The target was a glutathione peroxidase from Bacillales: MSNLYGFDILQNNGVIRSMADFQGKVILIVNTASKCGLTPQFEELEKLFQTYQENDFVILGFPCNQFEQQEPGTGSEAEALCRKDYGVTFPMMDKIRVNDPKPHPLYAFLKEAQPFQGFDASNITGRMLKQMVKDKYPHLVTGNDIKWNFTKFLVDREGHVVRRFEPETPANEMEEAITELL

The starting nanobody, numbered sequentially along its chain, was: QVQLVESGGGLVQAGGSLRLSCAASGFKKKYHNEGWYRQAPGKEREFVAAIMISIPYSYYADSVKGRFTISRDNAKNTVYLQMNSLKPEDTAVYYCAVIGFDSSSDRYDIYYWGQGTQVTVSS

Computed backbone of the complex, before any changes:
């Protein structure tokens, strides 16, 4: 199974960073937005990071403006806002495209490695997202494209993408998956 | 300190209308999803309606579709529930809620609840 260490990502200071820099860590990759109803998730993501960062766990946040333009500013502005308003201390990268046109190669790889398996209708956020995507973005109902802000991919210590979490997945479910890989 | 204050409840005849308001204060951040839940005597709280912020997109329980409308005034930080064609089975305490991400409870994914406002629909 292919790993993700061959991909490069861009920091807001202009430095290109290799995903190989995170080799040996469990990685949670998240596309983010600062003006979304789900933006408060930053607080729960920060709790996960603080709890497990000493166990070789990292979260990488990628601001993205492709979902209702809920990240209109620069990547630097998005990073500053999440740190100021939500206390985020995990790495935040430059803005990225996750879907067509011109998705970043990392996201093309993530989507292929871990397909979309549906929203969880057992919670209200999953039911809302499922219906909203059907109503407003019918072309996204099928296929593996990112469906909304705060979609996550979990990567094991060898760089293999092992899970995909849609935005409504509770933090305790993600925590269980993370701790199995630590 | 987050506070959610409901108003607009009361007694109304079947077929009538009421408009509930929920004023939110104490948020550090502007962006969150909100909704309405209700609890009839002897029953569990149940979902009524939600609104996704910055879109708008509204989602309704089947029992209220076509009769209830949720809306938001972002300038006033207030969410409304317009309730039309009311039925006696709509009688309940109505709660405003901030819909959360991390739920340790299987029943509700709610960060904050309001105090509730009584709606009574008489025959």
């Amino acid at each position: 199974m292919s790993n993700l260490y061959g991909f490069d990502i861009l920091q807001n200071n202009g430095v290109i960073r290799s995903m190989a820099d995170f080799q040996g860590k469990v990685i949670l990759i998240v596309n983010t937005a600062s003006k979304c109803g789900l933006t408060p998730q930053f607080e729960e993501l920060e709790k996960l990071f603080q709890t497990y960062q000493e166990n070789d766990f990292v979260i990488l946040g990628f601001p993205c403006n492709q979902f209702e333009q809920q990240e209109p500013g620069t990547g630097s502005e998005a990073e500053a806002l999440c740190r100021k308003d939500y206390g985020v201390t995990f790495p935040m990268m430059d803005k990225i495209r996750v879907n067509d046109p011109k998705p970043h190669p990392l996201y093309a790889f993530l989507k292929e490695a871990q397909p979309f398996q549906g929203f969880d209708a057992s919670n209200i956020t999953g039911r809302m997202l499922k219906q909203m995507v059907k109503d407003k973005y019918p072309h996204l109902v099928t296929g593996n494209d990112i469906k909304w802000n705060f979609t996550k991919f979990l990567v094991d210590r060898e760089g293999h993408v092992v899970r995909r979490f849609e935005p409504e997945t509770p933090a305790n479910e993600m925590e269980e998956a993370i701790t199995e890989l630590l | 300190q987050v506070q959610l204050v409901e108003s607009g409840g009361g007694l109304v005849q079947a077929g009538g209308s009421l408009r509930l308001s929920c004023a939110a204060s104490g948020f550090k951040k502007k962006y969150h999803n909100e909704g309405w839940y209700r609890q009839a005597p002897g029953k569990e709280r149940e979902f009524v309606a939600a609104i996704m912020i910055s879109i708008p997109y509204s989602y309704y329980a089947d029992s209220v579709k076509g009769r209830f409308t949720i809306s938001r005034d972002n300038a006033k930080n207030t969410v409304y529930l317009q309730m039309n064609s009311l039925k006696p089975e709509d009688t309940a305490v109505y709660y405003c809620a901030v819909i959360g991400f991390d739920s340790s409870s299987d029943r509700y994914d709610i960060y904050y609840w309001g105090q509730g406002t009584q709606v009574t629909v008489s025959s």

All structures and changes in binding described here came from computation, not from experiment.

The first step made Tyr108Ser and Asp109Glu in the binder's CDR3. Tyr108 had no lasting contact, and Asp109 only grazed the target's Asn123. Computed binding went up, making this variant the incumbent. Ser108 stayed off the interface, while Glu109 lay against target Asn123 and Ile124 and hydrogen-bonded to the Ile124 and Thr125 backbone and the Thr125 side chain. Glutamate's extra reach probably helped, although neither mutation was tested alone.

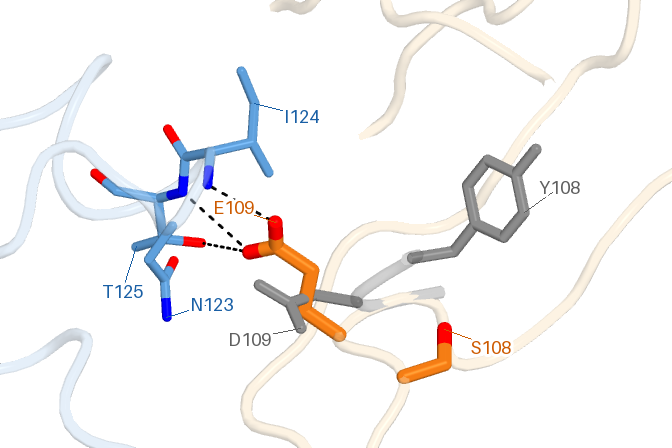
Asp109Glu and Tyr108Ser near target Asn123, Ile124 and Thr125, with old side chains gray, new ones orange and target residues blue. Here and below, any dashes link polar atoms that lie close in one sampled model; the text counts only contacts that most of the models share.

Next came His32Leu in CDR1 and Ser54Asp in CDR2. His32 brushed the target's Gly37 and Pro40, and Ser54 hydrogen-bonded to its Lys35 backbone. The calculation strongly disfavored the pair, so the incumbent stayed. Leu32 made no stable contact, while Asp54 met target Cys36 and hydrogen-bonded to Gln70 and the Gly37 backbone. Those bonds may not have repaid the cost of stripping water from a carboxylate.

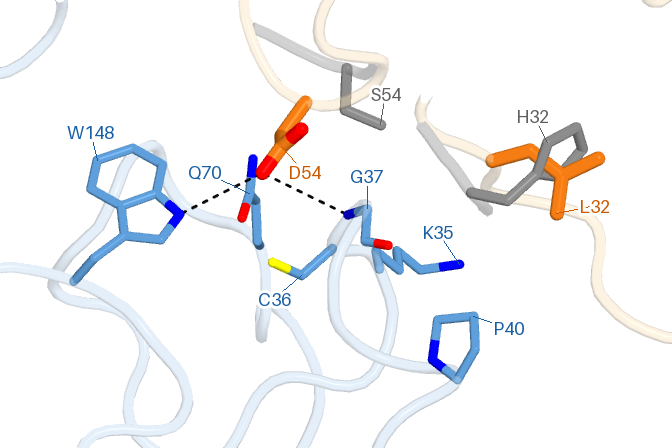
Ser54Asp and His32Leu beside target Lys35, Cys36, Gly37, Pro40 and Gln70.

Arg107Trp and Tyr111Phe then changed CDR3, where Arg107 had no consistent partner and Tyr111 rested on the target's Pro40. Predicted affinity was much lower, and both were dropped. Trp107 reached target Lys47, Ala171 and Asn172, but Phe111 merely skimmed Ile124. Binder Ser54 lost its hydrogen bond and Phe101 some of its packing, suggesting that the bulky indole was accommodated at a cost elsewhere.

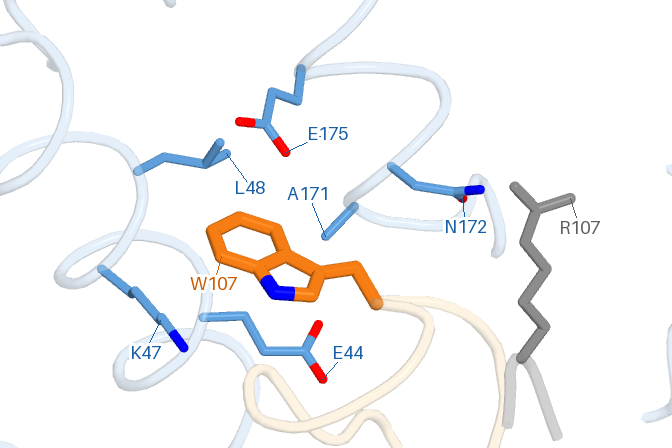
Arg107Trp near target Lys47, Ala171 and Asn172, with the old binder laid onto the new pose.

The fourth step combined Tyr59Asp in CDR2 with Ile99His in CDR3. Tyr59 lay across the target's Ile124, Arg127, Met128 and Gln131, while Ile99 lightly touched Ile124, Thr125 and Met128. This variant came out far behind in the prediction and was discarded. Asp59 formed a salt bridge with target Arg127, and His99 hydrogen-bonded to Asn123 and Thr125. However, the binder shifted, losing contacts with target Lys35 and Gly37. Polar groups seemed a poor exchange for nonpolar cover on this helix.

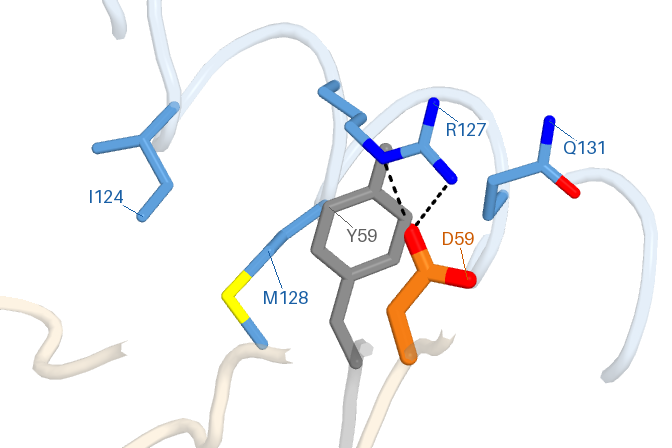
Tyr59Asp with target Ile124, Arg127, Met128 and Gln131.

Tyr31Lys in CDR1 and Tyr57Asn in CDR2 followed. Tyr31 leaned on the target's Lys35; Tyr57 covered its Gln131, Met132 and Asp135, hydrogen-bonding to the aspartate. The mutations were predicted to be severely damaging and were not kept. No reliable binding pose emerged, leaving no contacts to inspect. Lys31 might have repelled target Lys35, and asparagine would offer much less packing surface than tyrosine.

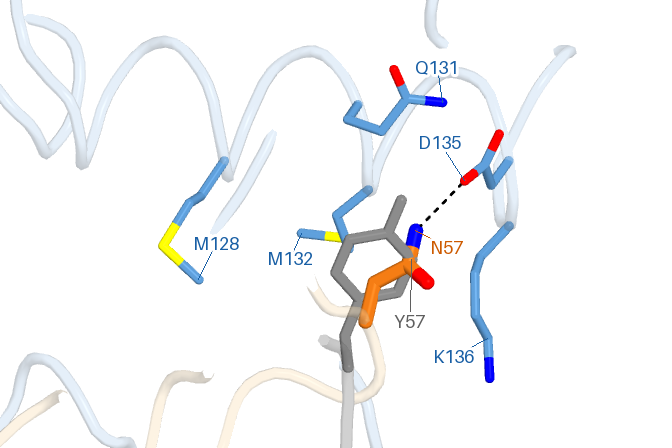
Tyr57Asn with target Gln131, Met132, Asp135 and Lys136.

The sixth step made Ser54Leu and Phe101Leu, replacing the serine bonded to the target's Lys35 backbone and the CDR3 ring that contacted its Gln41, Glu44, Pro170, Ala171 and Met174. Computed binding was about the same, so the incumbent remained. Leu54 packed against target Lys35, and Leu101 retained Gln41, Glu44 and Ala171. Apparently neither the serine's hydrogen bond nor the ring was essential.

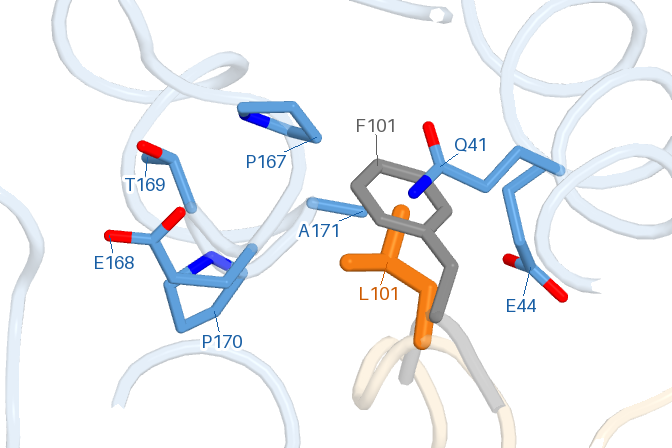
Phe101Leu among target Gln41, Glu44, Pro170 and Ala171.

Phe101Tyr altered the same ring, alongside Met52Val in CDR2, where methionine touched the target's Met128 and Met132. The pair was predicted to be tolerated, without displacing the incumbent. Val52 kept only target Met128, while Tyr101 added hydrogen bonds to the Thr169 and Ala171 backbone. A gain at one position may have offset a loss at the other.

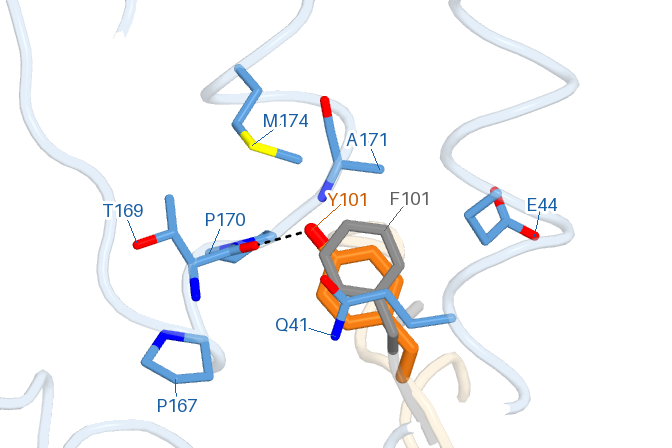
Phe101Tyr with target Gln41, Glu44, Thr169, Pro170 and Ala171.

Ala50Asp in CDR2 was then paired with Glu109Tyr. Ala50 sat against the target's Met128, and Glu109 hydrogen-bonded to its Ile124 and Thr125. Computed binding went down sharply, and the variant was set aside. It could not be placed on the target with confidence. A charge pressed against methionine, or the loss of the glutamate's hydrogen bonds, could each have been responsible.

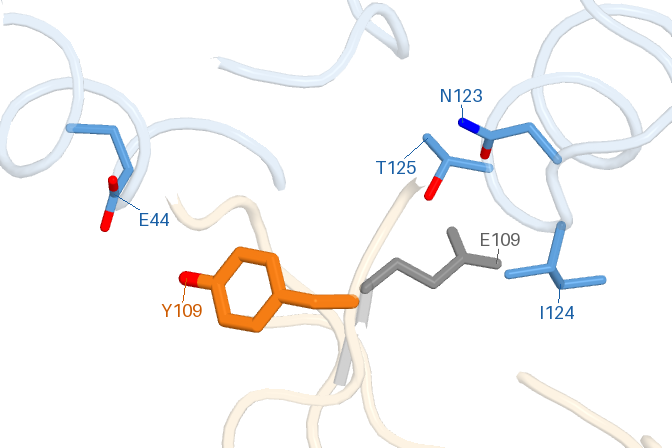
Glu109Tyr near target Asn123, Ile124 and Thr125.

The ninth step introduced Asp102Tyr and Ser103His in CDR3. Asp102 grazed the target's Pro170 and Ala171, and Ser103 hydrogen-bonded to its Glu44. Predicted affinity was essentially unchanged, and the incumbent stood. Tyr102 settled against target Glu44, while His103 just reached Asn172. This stretch of the loop appeared to accept quite different side chains.

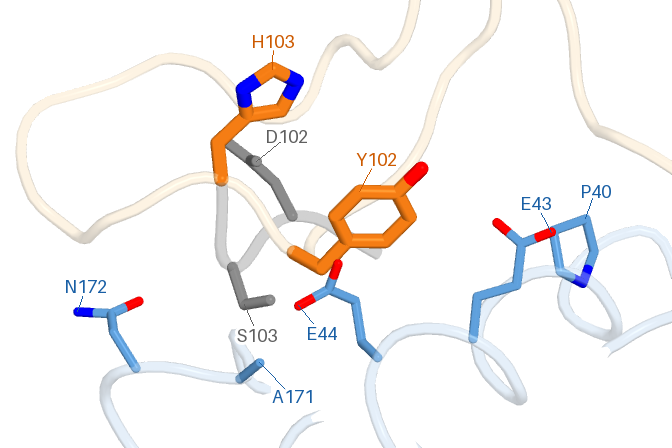
Asp102Tyr and Ser103His near target Glu44, Ala171 and Asn172.

Ile55Arg in CDR2 and Ile99Pro came next. Ile55 nestled among the target's Glu68, Met132, Lys136 and Trp148, whereas Ile99 made only light contact around Met128. The calculation heavily disfavored this variant, which was dropped. Its pose was too uncertain to interpret. Arginine may have fitted poorly in a partly hydrophobic site beside target Lys136, and proline could have distorted the base of CDR3.

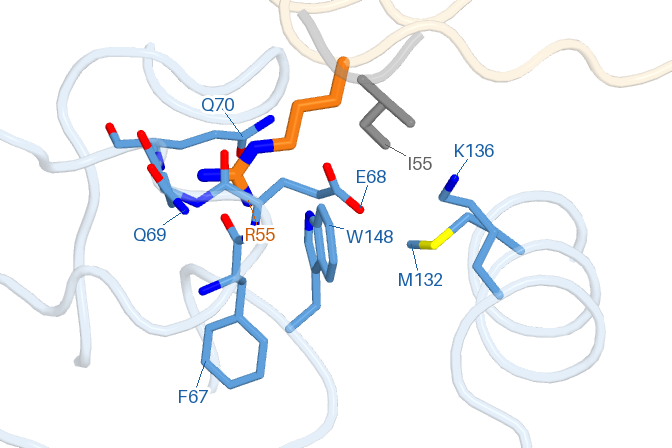
Ile55Arg near target Glu68, Met132, Lys136 and Trp148, with the variant laid onto the earlier design's pose.

The eleventh step made Ser103Gly and Tyr111Arg, removing the serine bonded to the target's Glu44 and the ring on its Pro40. The variant came out ahead in the prediction and became the incumbent. Arg111 formed salt bridges with target Glu43 and Glu44, while Gly103 only skimmed Glu44 and Lys47. Binder Phe101 lost contact with target Gln41, Glu44 and Ala171. Charge pairing with the acidic helix was the likeliest benefit, though glycine's flexibility may have contributed.

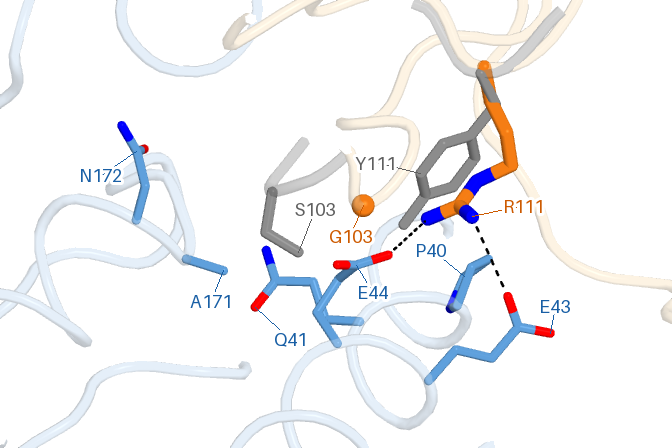
Tyr111Arg and Ser103Gly with target Pro40, Glu43 and Glu44.

Tyr31Ile and Ile55Val then replaced the ring on the target's Lys35 and trimmed the side chain beside its Trp148. Predicted affinity was lower, so neither was retained. Val55 kept the isoleucine's partners, but Ile31 had no persistent contact and the binder moved. Losing the tyrosine's support seemed the more plausible cause, although valine might also have fitted less snugly.

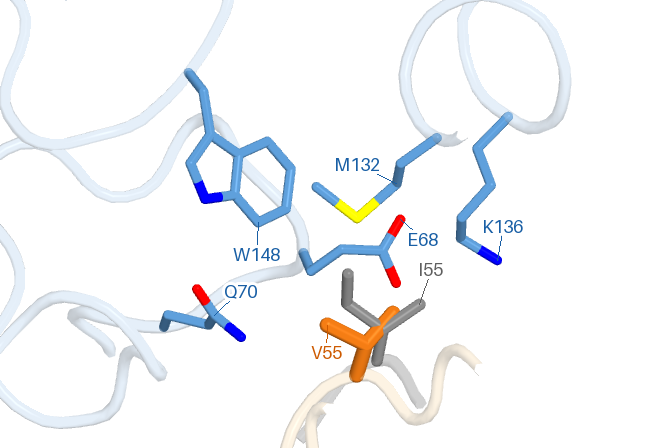
Ile55Val among target Glu68, Met132, Lys136 and Trp148.

His32Leu and Ser54Asp returned on the new incumbent, where His32 brushed the target's Gly37 and Pro40, and Ser54 touched its Gln70 while bonding to the Lys35 backbone. Computed binding fell steeply, and the pair was rejected again. Leu32 now packed against target Pro40, and Asp54 again hydrogen-bonded to Gln70 and the Gly37 backbone, but binder Arg111 lost its salt bridge to target Glu43. Since leucine had been tolerated at 54, the aspartate's charge was a suspect.

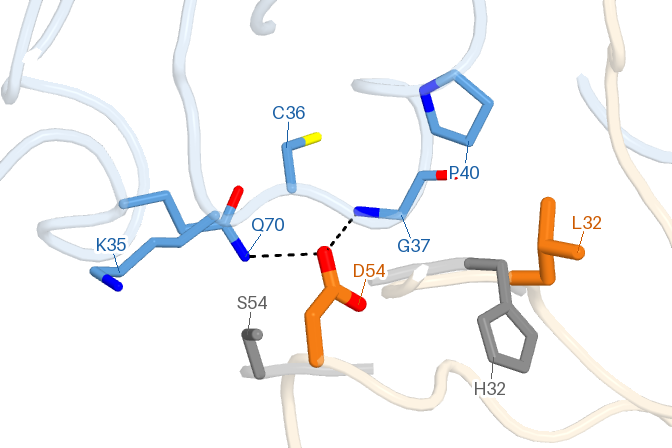
Ser54Asp and His32Leu with target Lys35, Cys36, Gly37, Pro40 and Gln70.

His32Leu was also tried with Gly103Ala. Both old residues made only glancing contacts, His32 with the target's Gly37 and Pro40, and Gly103 with its Glu44 and Lys47. This variant came out behind in the prediction and was not adopted. Leu32 remained marginal, while Ala103 packed against target Glu43 and Glu44 and made a backbone hydrogen bond to Lys47. Binder Met52 lost contact with target Met132, but the contacts offered no clear explanation.

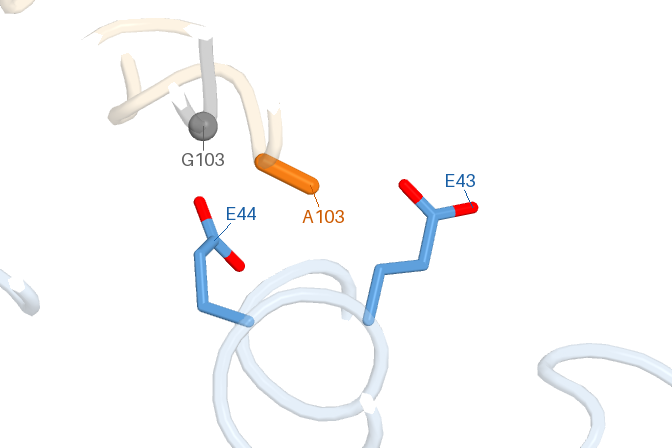
Gly103Ala beside target Glu43 and Glu44.

Tyr31Met and Ile55Trp revisited the ring on the target's Lys35 and the isoleucine among its Glu68, Met132, Lys136 and Trp148. They were predicted to be damaging, and the incumbent held. Met31 still touched target Lys35, but Trp55 kept only Glu68, and binder Arg111 lost its salt bridge to target Glu44. Tryptophan was probably too large for the isoleucine's site.

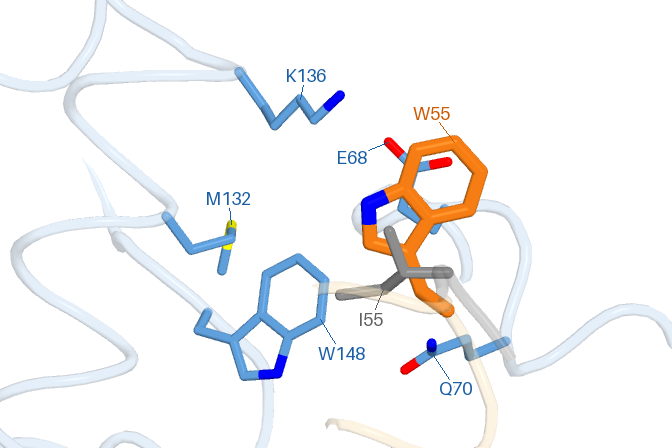
Ile55Trp with target Glu68, Met132, Lys136 and Trp148.

The best design carried Ser103Gly, Tyr108Ser, Asp109Glu and Tyr111Arg. It had a confidently modelled interface and far higher predicted affinity than the starting nanobody: QVQLVESGGGLVQAGGSLRLSCAASGFKKKYHNEGWYRQAPGKEREFVAAIMISIPYSYYADSVKGRFTISRDNAKNTVYLQMNSLKPEDTAVYYCAVIGFDGSSDRSEIRYWGQGTQVTVSS

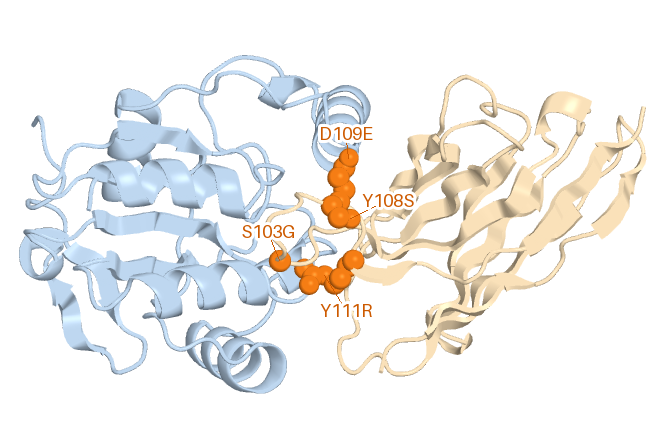
The final complex, with the target pale blue, the binder pale orange and the side chains that differ from the start as orange spheres.

Because mutations came in pairs, the lessons for individual positions are inferences. The predictions favor nonpolar and aromatic cover over the target helix from Ile124 to Lys136, supplied by binder Phe47, Ala50, Met52, Tyr57 and Tyr59, with a medium-sized hydrophobic side chain such as Ile55 against target Trp148. They favor binder Tyr31 on target Lys35, a glutamate at binder position 109 reaching the target's Ile124 backbone, and positive charge from binder Lys29 and Arg111 facing target Glu43 and, for the arginine, Glu44. Binder positions 101 to 103 appear more forgiving. The predictions argue against charge at binder positions 50, 54, 55 and 59, tryptophan at 55 or 107, leucine at 32, and giving up the tyrosines at 31, 57 and 59 for smaller or polar side chains.